# Antibody recognition of a Sphingomonas SmpA/OmlA lipoprotein

The target is the lipoprotein SmpA/OmlA domain-containing protein from Sphingomonas.

Target sequence: MRRLLITLPLFVAACTAPRPVVETPKPAEQVPAQRGDLIGLSTEEIGVRFGRPDLTVAEGPGTKVQYRSRSCVLDLYLYVAPSGQGAPRVTHVDARTPAGDVTDIAGCEAAIDAR

Starting antibody Fv, numbered sequentially along each chain: VH: QVQLPESGPRLVKPSETLSLTCSVSGESITRSGVYWTWIRQHPGKGLEWIGNINSSGSTRYSPSLKTRLTISIDTSKNQFYLRLNSATAADTAVYYCARFYRELPLRTGKIIYSIVWGQGTTVTVSS VL: DIVMTQSPLSLPVTPGEPASISCRSSQSDPLLALFNLLDWYLQKPGQSPQLLIYLASRRASGVPDRFSGSGSGTYFTLKISRVEAEDVGVYYCMQEFKDSDTFGQGTKVEIK

Predicted structure:
């Protein structure tokens, strides 16, 4: 079982007042570790299981990879380690119905596998 | 050892349906992670992907053939099928069935990636 | 439609020489470059095709280490470090896409 380091950096944007504002970058925010069979997978491993994604989007320092089925949408969030070294790995997984309601992750994985 | 003999008529008249069977031996056609695939090769030409089907019955078809193409599966016979309607001389080719298997087993995390090809069967479309 | 373009289409070689074959996808989405579902196949004369390389760079079981694959996204290369007489045949790349798979047009490798 792989365990993932979860880092979600939250940078406080500088206020745009007329005078210069110096802001220290906020440290990456720690999020609770999520467990599951997709956590820690690389894009290579995800591609072996699910094939090419329906959508891939840069989101801040991370990448969102999305797979869709008739019954659900599976989002995988990938980040490199806090050191900035190594390949991106899945740190979070979210499953929702097409209407946007939270749904079972394992059930959504199975729906994506079956397509 | 998985084996994939292709069978069906070797001569098809124009406008008729080209129909082939792939008989799967050595494993169940319902195995997860397998895409049961048809590929053809025209005389003196390269490989052309036709389409596939998985154990759920989900199909993917080449866009150029999609309007004439049906791929189906019969789990009780451990077979999958190719039907290509309205055959023309341009459909003359060697037809292969193939087993495209890949999986990421959770226990080991080691990628499995295995492809088995049938020996191919020549289909001629001619009057 | 997505096209896979191979270069060269014909590659005469002398045994013992290196060989290199490229494969380019017409798809241009740079974030999908993280997903390298690209295979290399060899079809020897009179035989069914056989898998050489999967996931762009991984050798299939039983494939000699003189075969190597590299590349990502839309550009991929197969290299043979020292061509042997048994390596003659037609080489194909194939890339998986969401709704279909696509072969390259093939590269014929032959002894000159």
């Amino acid at each position: 079982m792989r365990r993932l380091l979860i880092t979600l950096p939250l940078f406080v944007a500088a206020c745009t007042a007329p005078r210069p504002v110096v802001e220290t970058p906020k440290p990456a925010e720690q999020v609770p570790a999520q467990r599951g069979d997709l956590i820690g997978l690389s894009t290579e491993e995800i591609g072996v299981r699910f094939g090419r994604p329906d959508l891939t989007v840069a989101e801040g320092p991370g990448t969102k990879v999305q797979y869709r089925s008739r019954s659900c949408v599976l989002d995988l969030y990938l980040y490199v380690a806090p050191s900035g070294q190594g390949a991106p790995r899945v740190t979070h997984v979210d499953a929702r119905t097409p209407a946007g309601d939270v749904t079972d992750i394992a059930g959504c994985e199975a729906a994506i596998d079956a397509r | 050892q998985v084996q994939l003999p292709e069978s069906g008529p070797r001569l098809v008249k124009p406008s008729e349906t080209l129909s082939l069977t792939c008989s799967v031996s050595g494993e169940s056609i319902t195995r997860s992670g397998v895409y049961w695939t048809w590929i053809r090769q025209h005389p003196g030409k390269g490989l052309e992907w036709i389409g596939n089907i998985n154990s759920s019955g989900s199909t993917r078809y080449s866009p150029s053939l999609k309007t004439r193409l049906t791929i189906s599966i019969d789990t009780s016979k451990n077979q999958f099928y190719l039907r290509l309607n309205s055959a023309t001389a341009a459909d003359t080719a060697v037809y292969y069935c193939a087993r495209f298997y890949r999986e990421l087993p959770l226990r080991t995390g080691k990628i499995i990636y295995s492809i088995v090809w049938g020996q191919g069967t020549t289909v001629t479309v001619s009057s | 439609d997505i096209v896979m373009t191979q270069s060269p289409l014909s590659l005469p070689v002398t045994p013992g020489e290196p060989a290199s074959i490229s494969c380019r996808s017409s798809q241009s989405d740079p974030l999908l470059a993280l997903f390298n579902l690209l295979d290399w196949y060899l079809q020897k004369p009179g035989q069914s095709p056989q898998l050489l390389i999967y996931l762009a760079s991984r050798r299939a079981s039983g494939v000699p280490d003189r075969f190597s694959g590299s590349g990502s996204g839309t550009y991929f290369t197969l290299k043979i470090s020292r061509v042997e007489a048994e390596d003659v045949g037609v080489y194909y790349c194939m890339q998986e896409f969401k709704d279909s798979d696509t072969f390259g047009q093939g590269t014929k490798v032959e002894i000159k």

All structures and binding effects described here are computed predictions, not experimental findings.

## 1. Heavy-chain position 35

Heavy-chain Y35->R is a predicted improvement against the target. The tyrosine in CDR-H1 makes no lasting contact, whereas arginine hydrogen-bonds to the backbone of target R115, the last residue of the sequence. Its long reach and hydrogen-bond donors plausibly suit that chain end. Heavy-chain S58 shifts its hydrogen bond from the backbone of target A114 to that of R115, and light-chain Q27 loses one to target R52. This design becomes the running best.

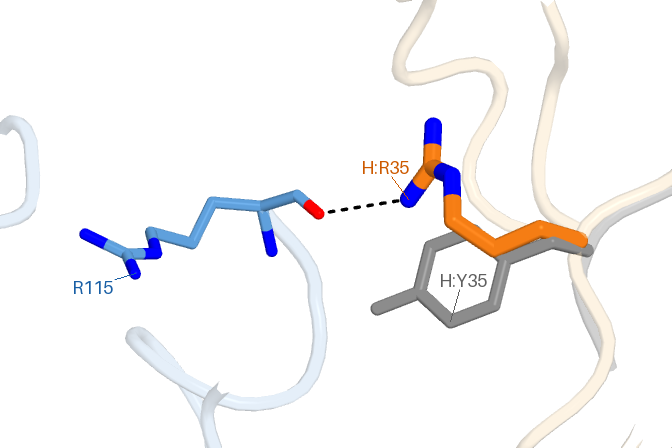
Heavy-chain Y35->R beside target R115, with the old side chain gray, the new one orange and the target blue. The close-ups each come from a single predicted structure, whose polar contacts are dashed; some don't hold up in repeat predictions, and the text doesn't count them.

## 2. CDR-H2 and CDR-L1

Heavy-chain S58->K + light-chain L32->F + L37->Q gives a poorer predicted binder than the running best. Heavy-chain positions 58 and 35 both lose their hydrogen bonds to the target R115 backbone. Light-chain F32 still meets target R52, while Q37 bonds to the target G47 backbone but gives up leucine's packing against G51 and R52. Either site could account for the decline.

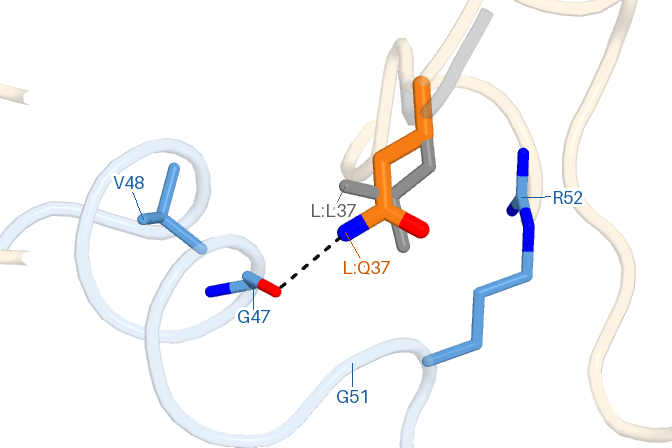
Light-chain L37->Q among target G47, V48, G51 and R52.

## 3. Light-chain position 97

Our model estimates that light-chain F97->G leaves binding about the same. Removing this CDR-L3 ring nearly ends its contact with target R52, and light-chain L32 disengages from that arginine too. Both contacts therefore appear dispensable. The running best stands.

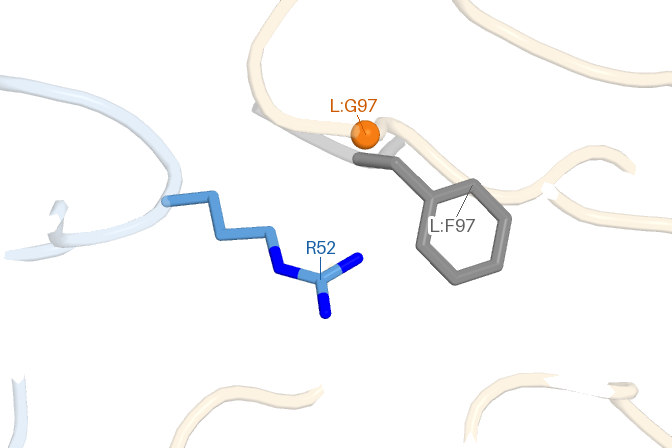
Light-chain F97->G next to target R52.

## 4. CDR-H2, CDR-L1 and CDR-L3

The heavy-chain S58->L + light-chain L32->W + E96->Q change is predicted to hurt binding greatly. Light-chain W32 adds target P53 to its contact with R52, and Q96 packs against that arginine more closely than glutamate does. However, leucine cannot supply serine's hydrogen bond to target R115. Heavy-chain R102 also loses its bond to the target V48 backbone, and packing at target E44 and I46 is reduced. These losses apparently outweigh the added contact.

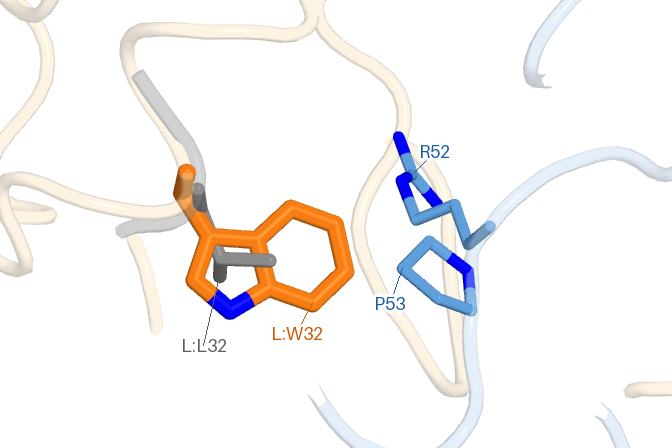
Light-chain L32->W beside target R52 and P53.

## 5. Three light-chain leucines

Light-chain L31->A + L32->P + L55->S is a large predicted impairment. In CDR-L1, alanine keeps target T56 but loses V57, and proline scarcely reaches target R52. In CDR-L2, serine keeps target E44 but loses V48. The bond from heavy-chain R35 to target R115 also disappears. Reduced nonpolar coverage is a plausible cause, and proline may additionally distort its loop.

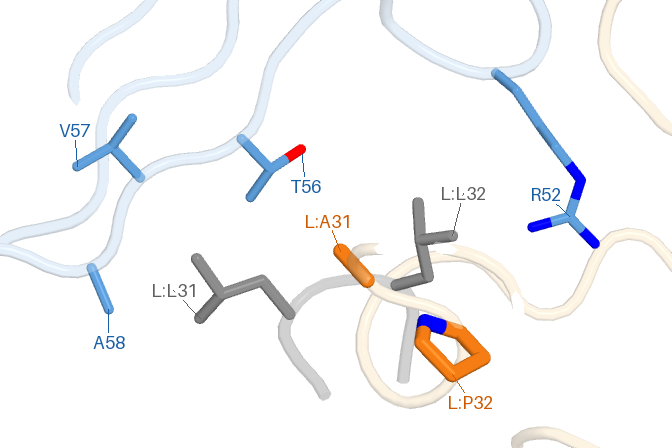
Light-chain L31->A + L32->P near target R52, T56, V57 and A58.

## 6. Heavy-chain position 35 revisited

With heavy-chain R35->F, the antibody is expected to bind less well than the running best. The hydrogen bond to the target R115 backbone vanishes, and heavy-chain S58 returns to the backbone of target A114. Phenylalanine, like the original tyrosine, finds no stable partner, suggesting that the site rewards a flexible donor over an aromatic ring.

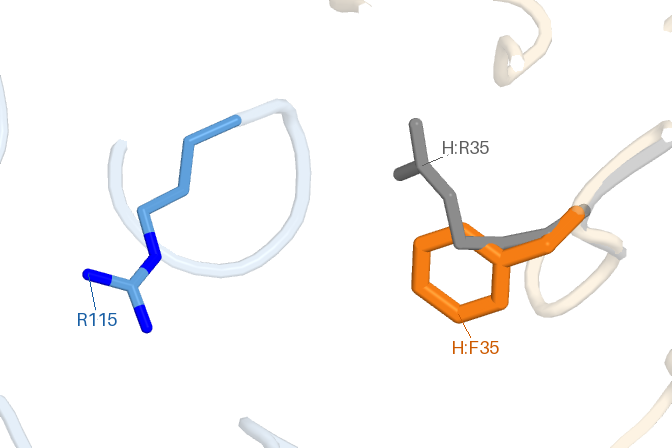
Heavy-chain R35->F beside target R115.

## 7. Light-chain position 31

Our model estimates little change in binding from light-chain L31->V. Leucine lies against target T56 and V57, and valine against P53 and T56. Some light-chain packing at target R52 and D54 is lost, while light-chain R58 gains packing against target E44. A smaller branched hydrocarbon seems adequate here, but the swap is not kept.

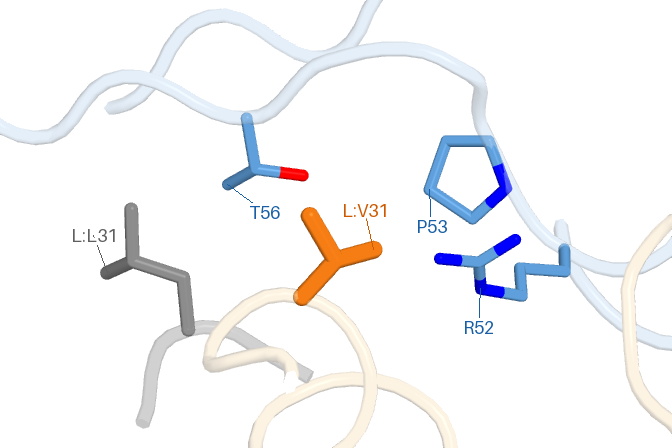
Light-chain L31->V near target R52, P53 and T56, with the old binder superimposed on the new pose.

## 8. CDR-H3 and CDR-L3

The heavy-chain L106->I + G109->T + light-chain K98->I change is computed to be roughly neutral for binding and is not kept. Heavy-chain I106 loses target D37, while T109, like glycine, only grazes target E45. Light-chain I98 trades lysine's salt bridge with target D54 for packing against R52. The lysine also lies near positively charged target R68, so relief of repulsion may offset the lost attraction.

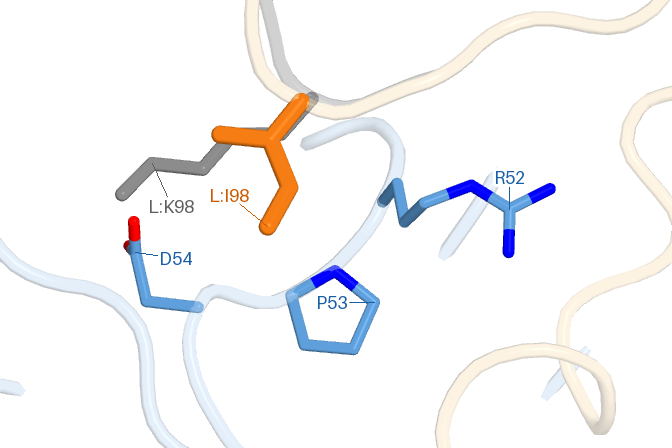
Light-chain K98->I beside target R52, P53 and D54.

## 9. CDR-H1, CDR-H3 and CDR-L3

Heavy-chain T30->S + L106->R + light-chain K98->P is a predicted wash, leaving the running best in place. Heavy-chain position 30 has no persistent contact either way, and R106 retains the packing against target D37. Light-chain P98 meets target R52 instead of D54, again suggesting that the salt bridge is optional.

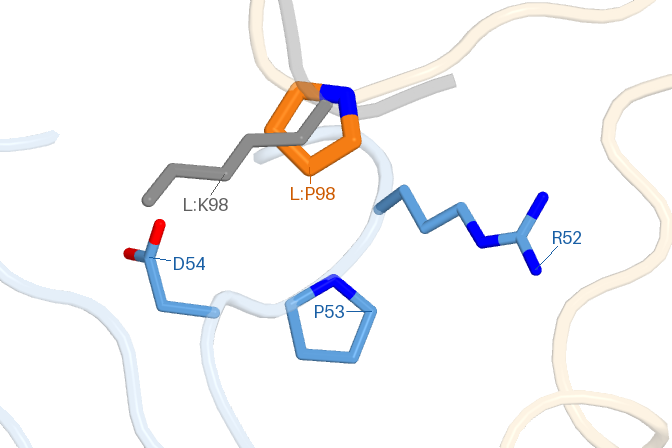
Light-chain K98->P near target R52, P53 and D54.

## 10. Three methionines

Heavy-chain L104->M + light-chain F35->M + L37->M gives a far poorer predicted binder than the running best. Heavy-chain M104 keeps target L41 and E45 and adds R49. Light-chain M35, however, loses the ring's contacts with target I46 and V65, and light-chain M37 keeps target G47 but loses G51 and R52. The bond from heavy-chain R102 to target V48 breaks too. All three positions remain nonpolar, so shape probably matters as well as hydrophobicity.

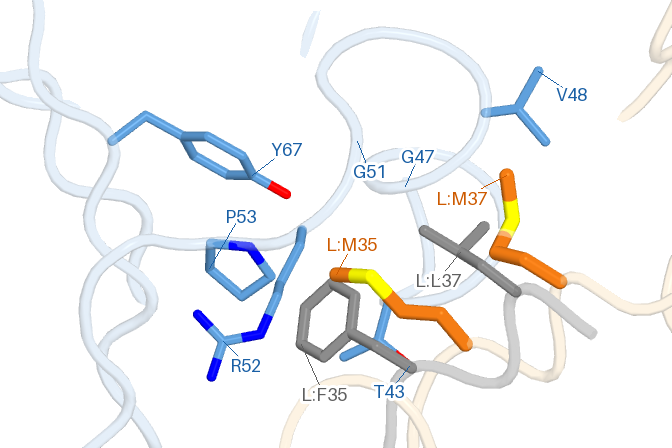
Light-chain F35->M + L37->M among target T43, G47, V48, G51, R52, P53 and Y67.

## 11. Two glutamates and an isoleucine

Our model estimates that heavy-chain E103->N + I111->S + light-chain E96->I sharply diminishes binding. Heavy-chain position 103 stays at the fringe of target V48, while light-chain I96 gains a bond to target R52 through its own backbone. The serine loses isoleucine's packing against target E44 and V48, and heavy-chain R102 again loses its hydrogen bond. Uncovering this face of the target helix is a likely cause, though no swap is isolated.

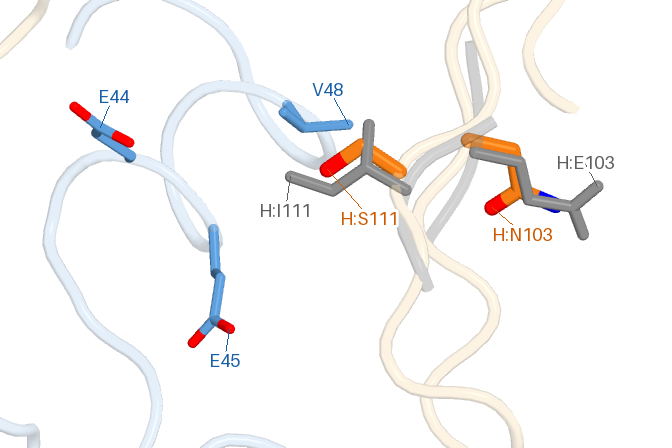
Heavy-chain I111->S + E103->N near target E44, E45 and V48.

## 12. Three light-chain loops

The light-chain L37->S + L55->M + E96->W change is predicted to hurt binding severely. Methionine preserves the contacts with target E44 and V48, but serine abandons G47, G51 and R52. Tryptophan, like the glutamate it replaces, only skims the target. Heavy-chain R102 loses both its bond and its packing at target V48. Added bulk nearby apparently cannot replace a well-fitted leucine.

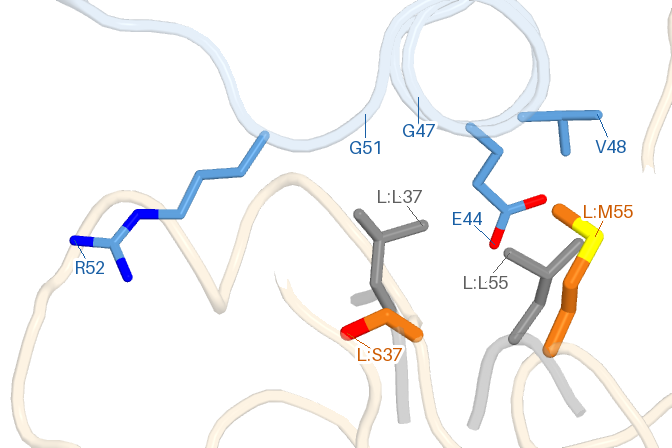
Light-chain L55->M + L37->S beside target E44, G47, V48, G51 and R52.

## 13. Light-chain positions 34, 55 and 97

Light-chain L34->E + L55->A + F97->L is a large predicted impairment. Beforehand, the first leucine contacts target T43, the second E44 and V48, and the phenylalanine R52. The variant cannot be placed reliably on the target, so there are no new contacts to explain the result.

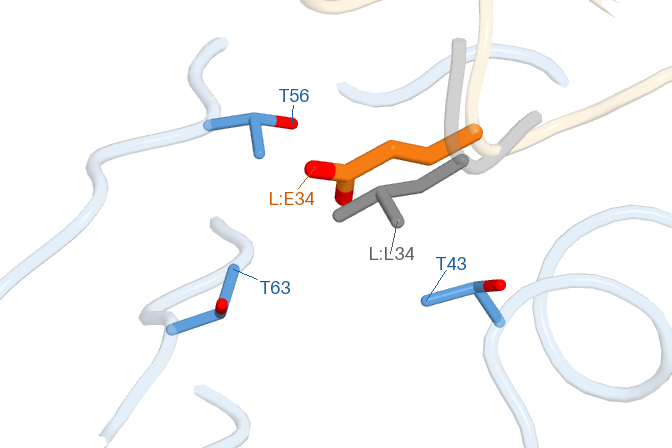
Light-chain L34->E with target T43, T56 and T63.

## 14. Light-chain position 37

With light-chain L37->R, the antibody is expected to bind far less well than the running best. Leucine covers target G47, G51 and R52. Arginine bonds to the G47 backbone but packs only against G51, and heavy-chain R102 loses its hold on target V48. A new positive charge near target R52 may add a penalty. Glutamine, methionine and serine also lose packing here, although in combined trials, so the broader inference is that leucine's shape suits this glycine-lined surface.

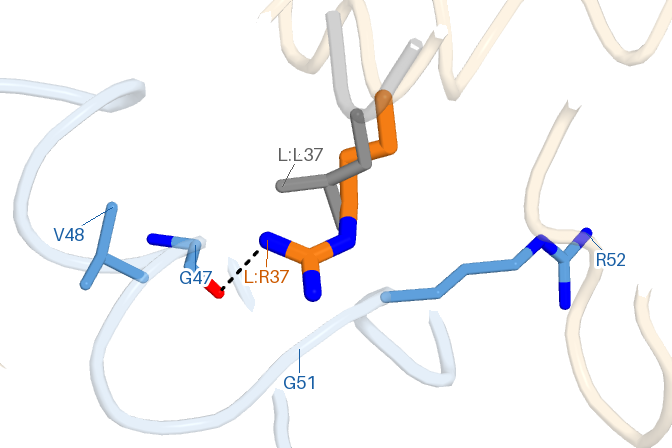
Light-chain L37->R among target G47, V48, G51 and R52.

## 15. CDR-H3, CDR-L1 and CDR-L3

Our model estimates that heavy-chain G109->R + light-chain N36->R + F97->G boosts binding. Where glycine only grazes target E45, heavy-chain R109 packs against target L41, plausibly using the hydrocarbon part of its long side chain. Light-chain position 36 has no lasting contact before or after, and G97 largely releases target R52.

Elsewhere, light-chain L31 gains packing against target R52 and P53, and light-chain E96 bonds to the target R52 backbone. Hydrogen bonds from heavy-chain S56 and light-chain L34 are lost, as is the packing of light-chain L32. Since F97->G alone is neutral in trial 3, one or both arginines probably contribute, but neither is isolated. All three swaps enter the running best.

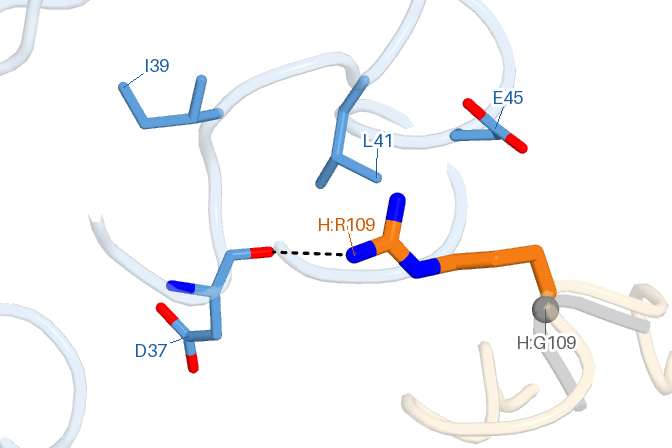
Heavy-chain G109->R near target D37, I39, L41 and E45.

## 16. An aspartate and two reversions

The heavy-chain R107->D + R109->G + light-chain G97->F change is predicted to hurt binding. Glycine gives up target L41, the restored phenylalanine hardly reaches target R52, and heavy-chain I111 loses target E44. The two hydrogen bonds lost in trial 15 return, apparently without compensating. This fits a useful role for heavy-chain R109. However, the aspartate, though it makes no stable contact, could also disfavor approach to acidic target D37, E44 and E45.

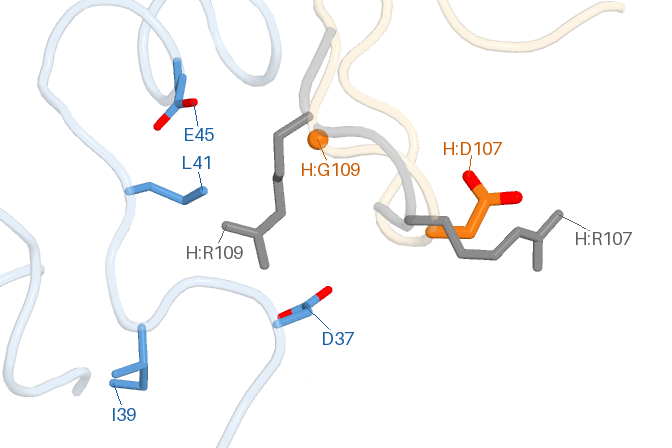
Heavy-chain R109->G + R107->D near target D37, I39, L41 and E45.

## 17. Heavy-chain position 106

Heavy-chain L106->R is a predicted wash and is not kept. Leucine rests against target D37, whereas arginine only brushes it and forms no salt bridge despite the opposite charge. Together with trials 8 and 9, this suggests a tolerant position.

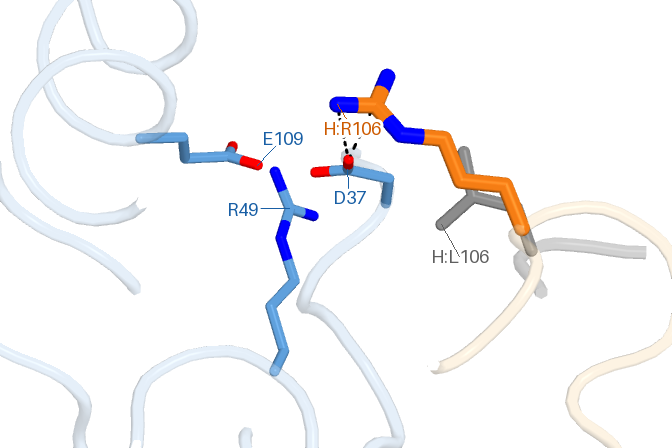
Heavy-chain L106->R with target D37, R49 and E109.

## The resulting design

The overall best comes from trial 15 and carries heavy-chain Y35->R + G109->R + light-chain N36->R + F97->G. It is predicted to bind far better than the starting design, and its interface is modelled with confidence.

Final sequence: VH: QVQLPESGPRLVKPSETLSLTCSVSGESITRSGVRWTWIRQHPGKGLEWIGNINSSGSTRYSPSLKTRLTISIDTSKNQFYLRLNSATAADTAVYYCARFYRELPLRTRKIIYSIVWGQGTTVTVSS VL: DIVMTQSPLSLPVTPGEPASISCRSSQSDPLLALFRLLDWYLQKPGQSPQLLIYLASRRASGVPDRFSGSGSGTYFTLKISRVEAEDVGVYYCMQEGKDSDTFGQGTKVEIK

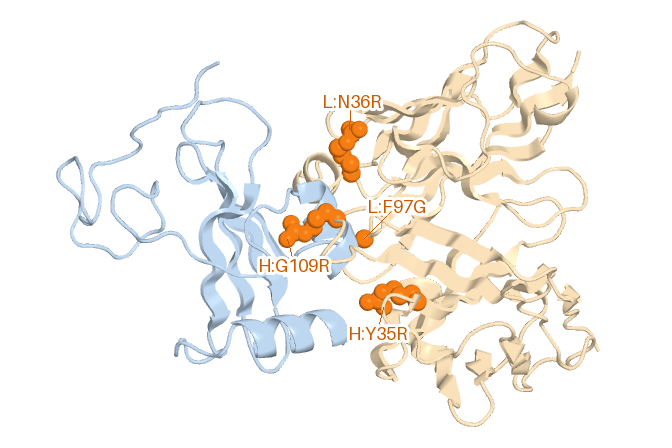
The whole final complex, with the target pale blue, the binder pale orange and side chains that differ from the start as orange spheres.

## What this target wants from a binder

The predictions favor close nonpolar packing over the target's T43–R49 helix and the loop that follows. Leucine at light-chain position 37 has the most direct support. Combined trials also point to an aromatic ring at light-chain position 35 and branched hydrocarbons at light-chain position 55 and heavy-chain position 111.

They also favor arginines that reach the target backbone. Heavy-chain R35 bonds to target R115 and outperforms both aromatic alternatives. Heavy-chain R102 bonds to target V48, and although it is never swapped, every trial seen to break that bond has far poorer predicted binding. Arginine at heavy-chain position 109, lying against target L41, is favored as part of a combination with light-chain R36 and G97.

Light-chain positions 31, 97 and 98 and heavy-chain position 106 tolerate some variation. The predictions argue against small or polar replacements in the nonpolar patch, against assuming that methionine can stand in for any hydrophobic residue, and against gaining a contact at the expense of the fit around target G47 and V48.